# A helical minibinder at the surface of a glutaredoxin

A phenylalanine on a loop marked the binding site on this target, a glutaredoxin from Clostridia. Beside it lay a helical patch rich in methionine, and a 73-residue minibinder faced both with its second and third helices.

Target sequence: MVEITVFGSGDSRGHEGCNCGCGHAHSMREAAEVLKKALLEKFGDQVSFRYVDVFSEDIMDFPDVMKVMNQYRLPLTVLNGEPRFHGGLSFDKISAAVAELLGVV

Starting binder sequence: SKREVDRLKDEVLDLLRDSRGMPQTKIDLIQGLYGYLKLISGQSARIRRKQIGEVRKKLKEVKEFAAAVRANQ

Backbone model:
């Protein structure tokens, strides 16, 4: 089983209700939910997926990430405890990395 | 609350310097708290105040652990 954790910011002072002038931007949490559904559909119980707001109490469960997170652009994707992608969410890249970790292709 | 973040950074550094005998998991947490304080220093005052509270809770737990370790040496 591959453990997928996406770290993002829930603080988007103009993002709730999308009032930042873009009109159509999704929050990092919403983008992570779309990704979660797609990954669970593809891999089933071979993956687990968690979104963590870095400005919530939940961040305290991830000291290894806290040590390095200021070096990365959010959102940060961590696979089996190892940072693998940052600055965006790509289903194709994450799906390929998960397949590799599951031991085959 | 920026001054409080800076004060907490100093507390975390002092604890790290006095972390001899602590398990690596606690040392990792202390290092994580330092990195996290750097991150929240650049955030809004609301986020800083909220997360300062969380950092203080965790720091208290680590300090109590460290005191128990030293009492048993």
């Amino acid at each position: 089983m591959v453990e997928i954790t996406v770290f993002g910011s829930g603080d988007s002072r103009g993002h709730e209700g999308c009032n930042c002038g873009c009109g159509h931007a999704h929050s990092m949490r919403e983008a992570a939910e779309v990704l979660k559904k797609a990954l669970l559909e593809k891999f089933g119980d071979q993956v687990s997926f968690r979104y963590v707001d870095v400005f919530s109490e939940d961040i305290m469960d991830f000291p290894d990430v806290m040590k390095v997170m200021n070096q990365y652009r959010l959102p940060l994707t961590v696979l089996n405890g190892e940072p693998r992608f940052h600055g965006g969410l790509s289903f194709d890249k994450i799906s390929a990395a998960v397949a590799e970790l599951l031991g085959v292709v | 609350s920026k001054r409080e973040v800076d004060r907490l950074k100093d507390e975390v550094l002092d604890l790290l310097r006095d972390s001899r005998g602590m398990p690596q998991t606690k040392i990792d947490l202390i290092q994580g708290l330092y990195g996290y304080l750097k991150l929240i220093s650049g955030q809004s005052a609301r986020i800083r105040r909220k997360q300062i509270g969380e950092v203080r809770k965790k720091l208290k737990e680590v300090k109590e652990f460290a005191a128990a370790v030293r009492a048993n040496q």

Nothing here was measured: the structures were predicted, and each mutation's effect was inferred from how the model rated the interface.

## Around the phenylalanine loop

The first mutant carried Q51M in helix 3, where the binder's glutamine had rested against target F55 and S56 and hydrogen-bonded to the S56 backbone. Predicted binding became stronger, and this became the running best. M51 kept both neighbours without the hydrogen bond, although binder L39 lost touch with F55. A nonpolar side chain probably suited the aromatic ring better than an amide did.

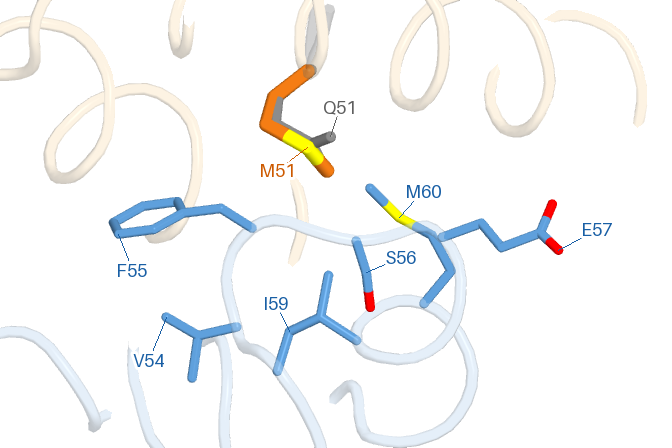
Q51M beside target F55 and S56, with the old side chain in gray, the new one in orange and target residues in blue. These views use one predicted model apiece and draw its polar contacts as dashes; the text follows the consensus of the predictions, so the two can differ.

Next door, K50Q replaced a binder lysine that hydrogen-bonded to the backbone of target F55. Binding was predicted to be far weaker, and the model could not place the mutant reliably. Glutamine, shorter and uncharged, may have been unable to supply that bond.

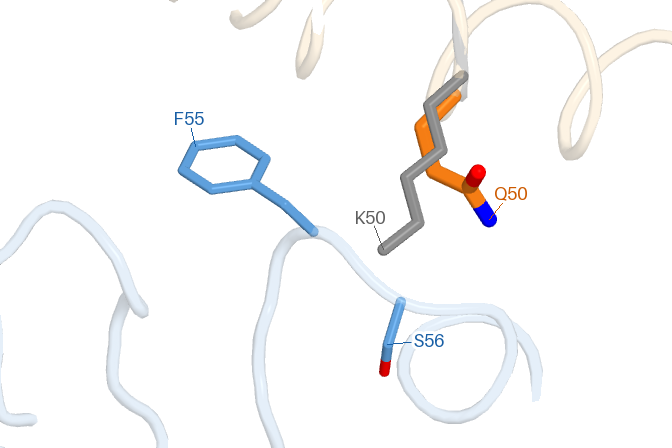
K50Q laid onto the earlier design's pose, near target F55 and S56.

L33K and L39H together replaced helix 2 leucines that touched target M60 and M69, respectively. The pair made predicted binding much weaker, leaving no trustworthy arrangement to inspect. Polar side chains plausibly made poor partners for the methionines, but neither mutation could be blamed individually.

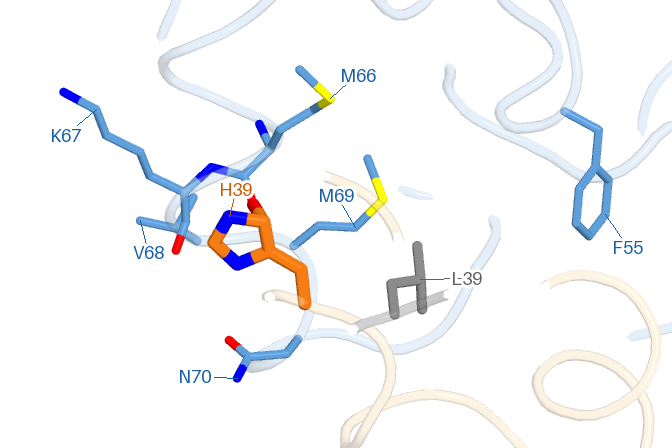
L39H with target F55, M66, M69 and N70.

I40F enlarged a binder residue that only grazed target F55. Predicted binding weakened sharply. F40 found no lasting partner on the target, while binder M51 lost target S56 and binder K38 met target N70. These shifts suggested that the bulky ring had altered how the binder sat.

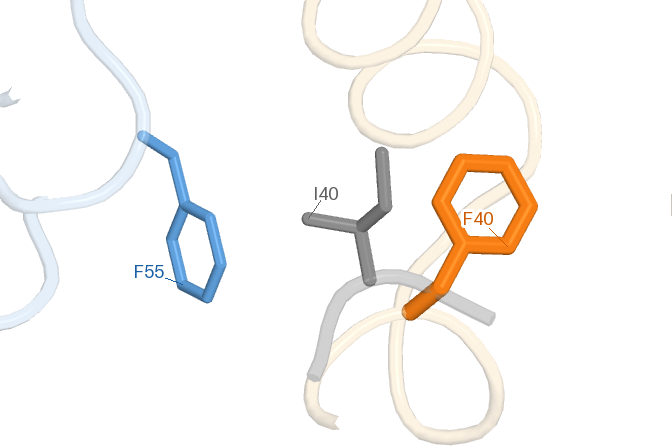
I40F near target F55.

Another helix 2 mutant combined K38E and L39F. The lysine had no consistent target contact, and the leucine lay against target M69. Predicted binding was far stronger, so both mutations joined Q51M in the running best. F39 reached target V54, F55, M69 and N70, whereas E38 merely brushed N70; binder D28 also gained contact with target P63. The ring probably helped by bridging the loop and the helical patch, though this mutant alone could not separate the two changes.

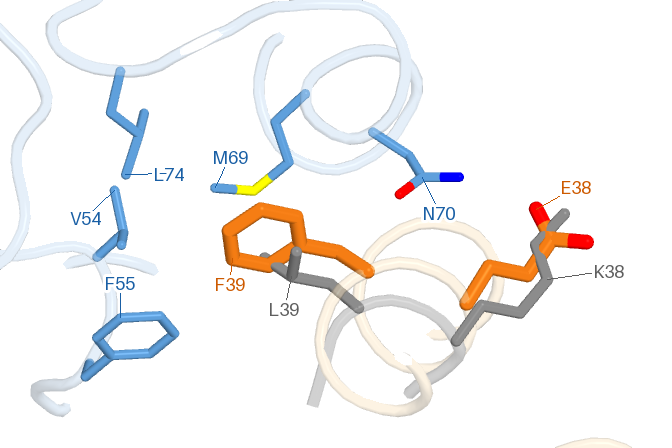
L39F and K38E with target V54, F55, M69, N70 and L74.

## The helical patch and the margins

D28I and L33Y came next. Binder D28 had touched target P63 and formed a salt bridge with K67, despite sitting near the like-charged D64, while binder L33 had leaned on target M60. The model predicted weaker binding. I28 kept only P63, which binder L29 now also pressed against, and Y33 met target M66 instead of M60. Losing the salt bridge or accommodating the larger tyrosine could have been responsible.

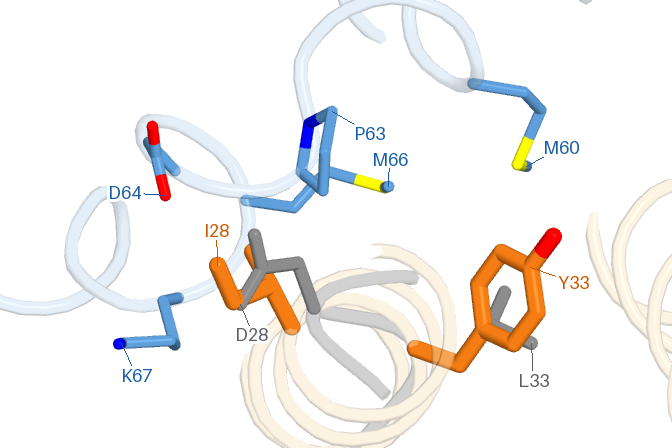
D28I and L33Y facing target M60, P63, D64, M66 and K67.

E38Q removed the charge from a binder residue in glancing contact with target N70. Predicted binding stayed about the same, and the running best was kept. Q38 touched N70 just as lightly, and binder D28 slipped off target P63. The negative charge at 38 thus seemed dispensable.

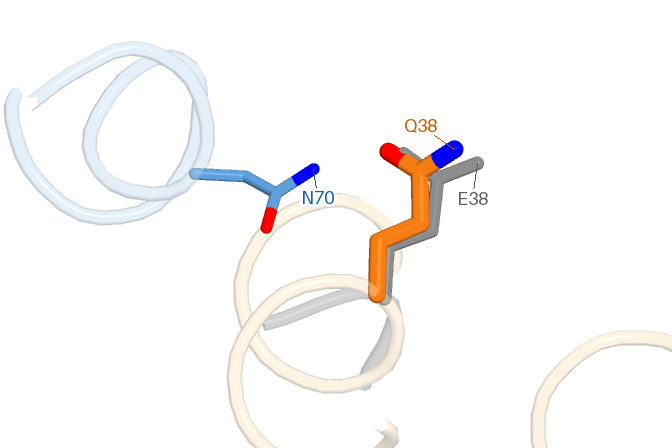
E38Q beside target N70.

In helix 3, R46Q changed an arginine with no stable partner on the target. It made little difference to predicted binding and was not carried forward. Q46 had no regular contact either, as would fit a position outside the working interface.

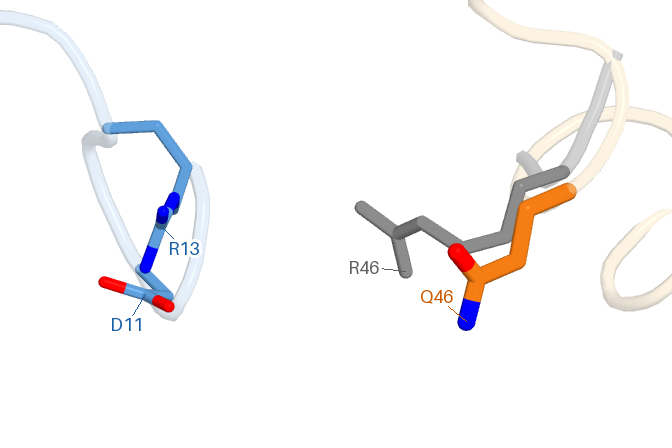
R46Q with target D11 and R13.

G32Q and R46T paired a change at that same arginine with one at a binder glycine that skimmed target P63, M66 and K67. Far weaker predicted binding followed. Q32 lay against P63 and K67 and hydrogen-bonded to target D64, but binder D28 lost its contacts, including the salt bridge. T46 remained unengaged. Since position 46 had tolerated glutamine, crowding at 32 was the likelier cause, and a new hydrogen bond did not guarantee a better fit.

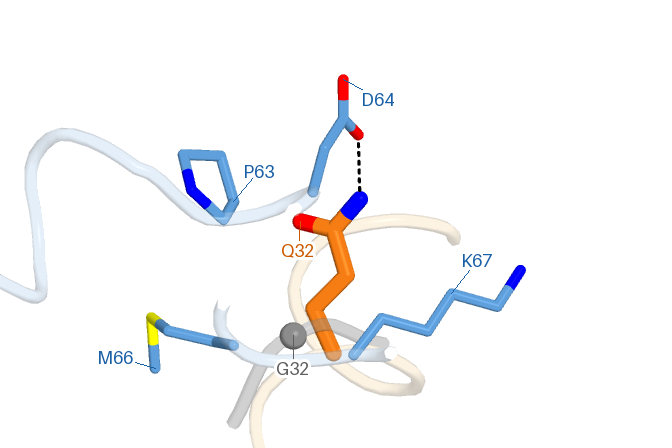
G32Q among target P63, D64, M66 and K67.

G32Y then altered only that glycine, with its light contact along the target helix. Predicted binding was much weaker, and no dependable bound structure emerged. Glycine's lack of a side chain lets helices approach closely, so there was probably no room for a ring.

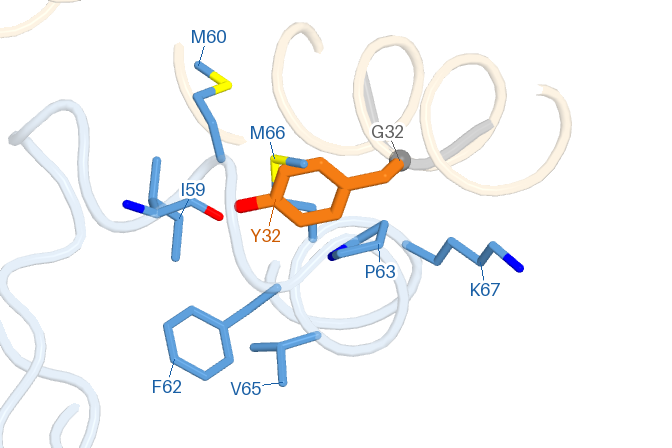
G32Y laid onto the earlier design's pose, near target P63, M66 and K67.

## Where the loop meets the methionines

E38K and Q43E changed the charges of binder residues that had, respectively, brushed target N70 and rested on target F55. Predicted binding was essentially unchanged, and the running best stood. Both new side chains kept those contacts, while binder D28 shifted its packing from target P63 to K67. Restoring the original K38 at no apparent cost pointed to F39 as the source of the earlier gain, although Q43E made the comparison imperfect.

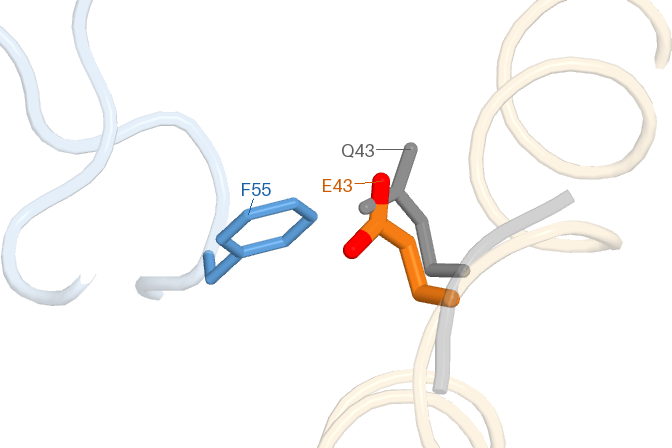
Q43E beside target F55.

Y36F was tried with K58N. Binder Y36 had nestled among target I59, M60, M66 and M69 and hydrogen-bonded to the V54 backbone, while binder K58 had touched M60. Predicted binding held roughly level, and neither mutation was kept. F36 preserved the nonpolar contacts without the hydrogen bond, and N58 still reached M60. The ring at 36 therefore appeared to matter more than its hydroxyl.

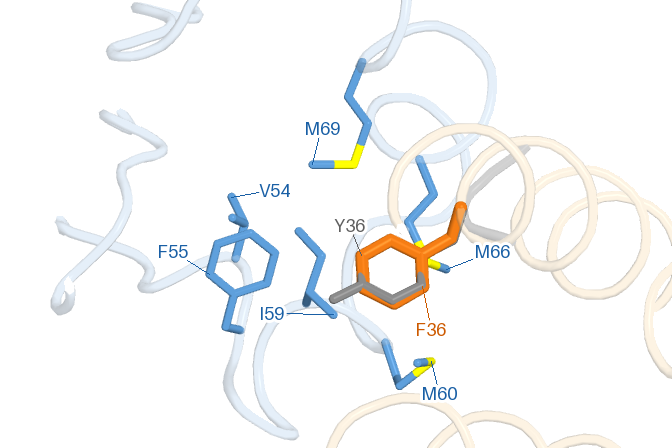
Y36F among target V54, I59, M60, M66 and M69.

Y36W and K50M replaced the same tyrosine along with the lysine that bonded to the target F55 backbone. This time predicted binding came out far weaker. W36 retained the V54 hydrogen bond and most of its neighbours but lost target M69, and M50 touched F55 without bonding to it. Binder M51 and E54 also lost their packing against target S56 and E57, respectively. The missing lysine bond would echo K50Q, but an oversized ring at 36 could equally have contributed.

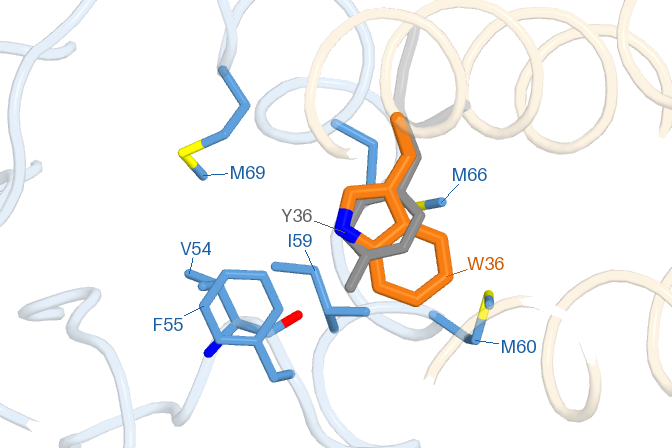
Y36W with target V54, F55, I59, M60, M66 and M69.

## Along helices 2 and 3

D28L and L29F replaced the binder aspartate that paired with target K67 and a leucine that lightly touched target M60, P63 and M66. The prediction showed no real change in binding, so the running best remained. L28 lay against target P63 and D64, F29 engaged the leucine's neighbours more fully, and binder Y36 gained a backbone-to-backbone hydrogen bond with M66. These gains may have been offset by losing the salt bridge and binder L33's contact with M60.

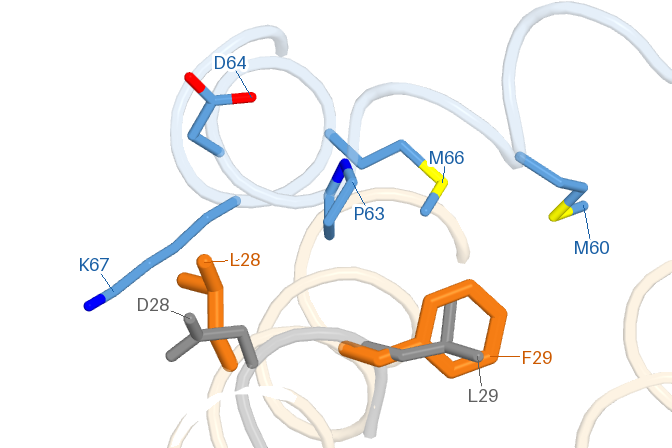
D28L and L29F facing target M60, P63, D64, M66 and K67.

E38V put a small branched side chain where glutamate had grazed target N70. Predicted binding was about as strong as before, and the mutation was not adopted. V38 made fuller contact with N70, while binder D28 lost target P63. Position 38 seemed largely indifferent to the chemistries tried.

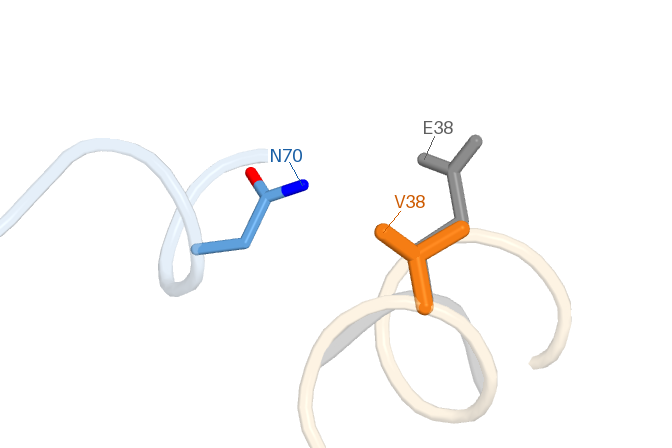
E38V next to target N70.

G32V and E54Y changed the glycine facing the target helix and a binder glutamate that touched the like-charged target E57. Much weaker binding was predicted. V32 pressed against target P63, M66 and K67, Y54 spread over target S56, E57 and M60, and binder K57 formed a salt bridge with E57. However, binder D28 lost its contacts, as it had in the G32Q mutant. A side chain at 32 may again have wedged the helices apart, although the tyrosine's effect was never isolated.

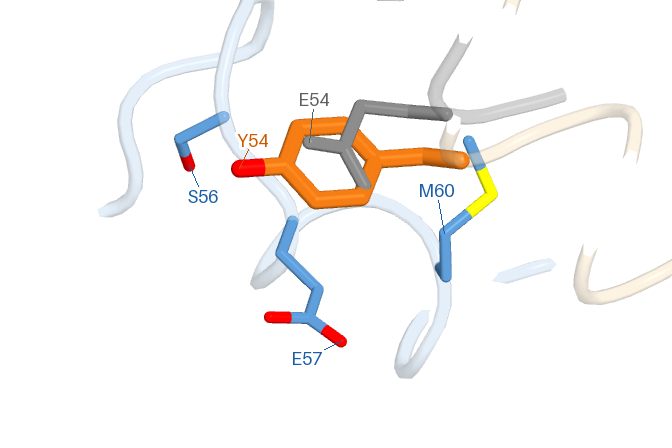
E54Y with target S56, E57 and M60.

## The whole interface

The best design overall carried Q51M, K38E and L39F. Its interface was modelled with confidence, and its predicted binding was far stronger than that of the starting design.

Final binder sequence: SKREVDRLKDEVLDLLRDSRGMPQTKIDLIQGLYGYLEFISGQSARIRRKMIGEVRKKLKEVKEFAAAVRANQ

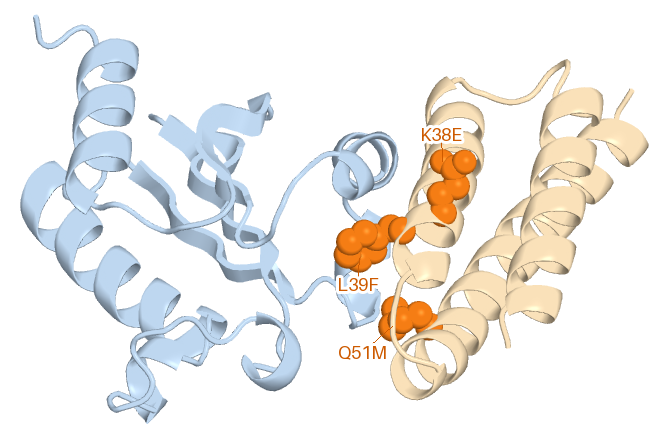
The final complex, with the target in pale blue, the binder in pale orange and side chains that differ from the start as orange spheres.

The predictions favored a binder that covered target F55 and the nearby methionines with well-fitted nonpolar side chains. That meant methionine at binder position 51, phenylalanine at 39, and tyrosine or phenylalanine at 36. They also favored keeping lysine at 50, within reach of the F55 backbone, and glycine at 32, against the target helix. Leucine was the safest choice at 33, though its replacements were tested only in pairs.

Binder position 38 tolerated varied side chains, as did 43, 46 and 58 on thinner evidence, and the D28 salt bridge appeared replaceable when nearby packing increased. The predictions argued against any of the side chains tried at 32, a bulky ring at 40, and polar residues at 33 and 39 together. Extra contacts alone did not make predicted binding stronger.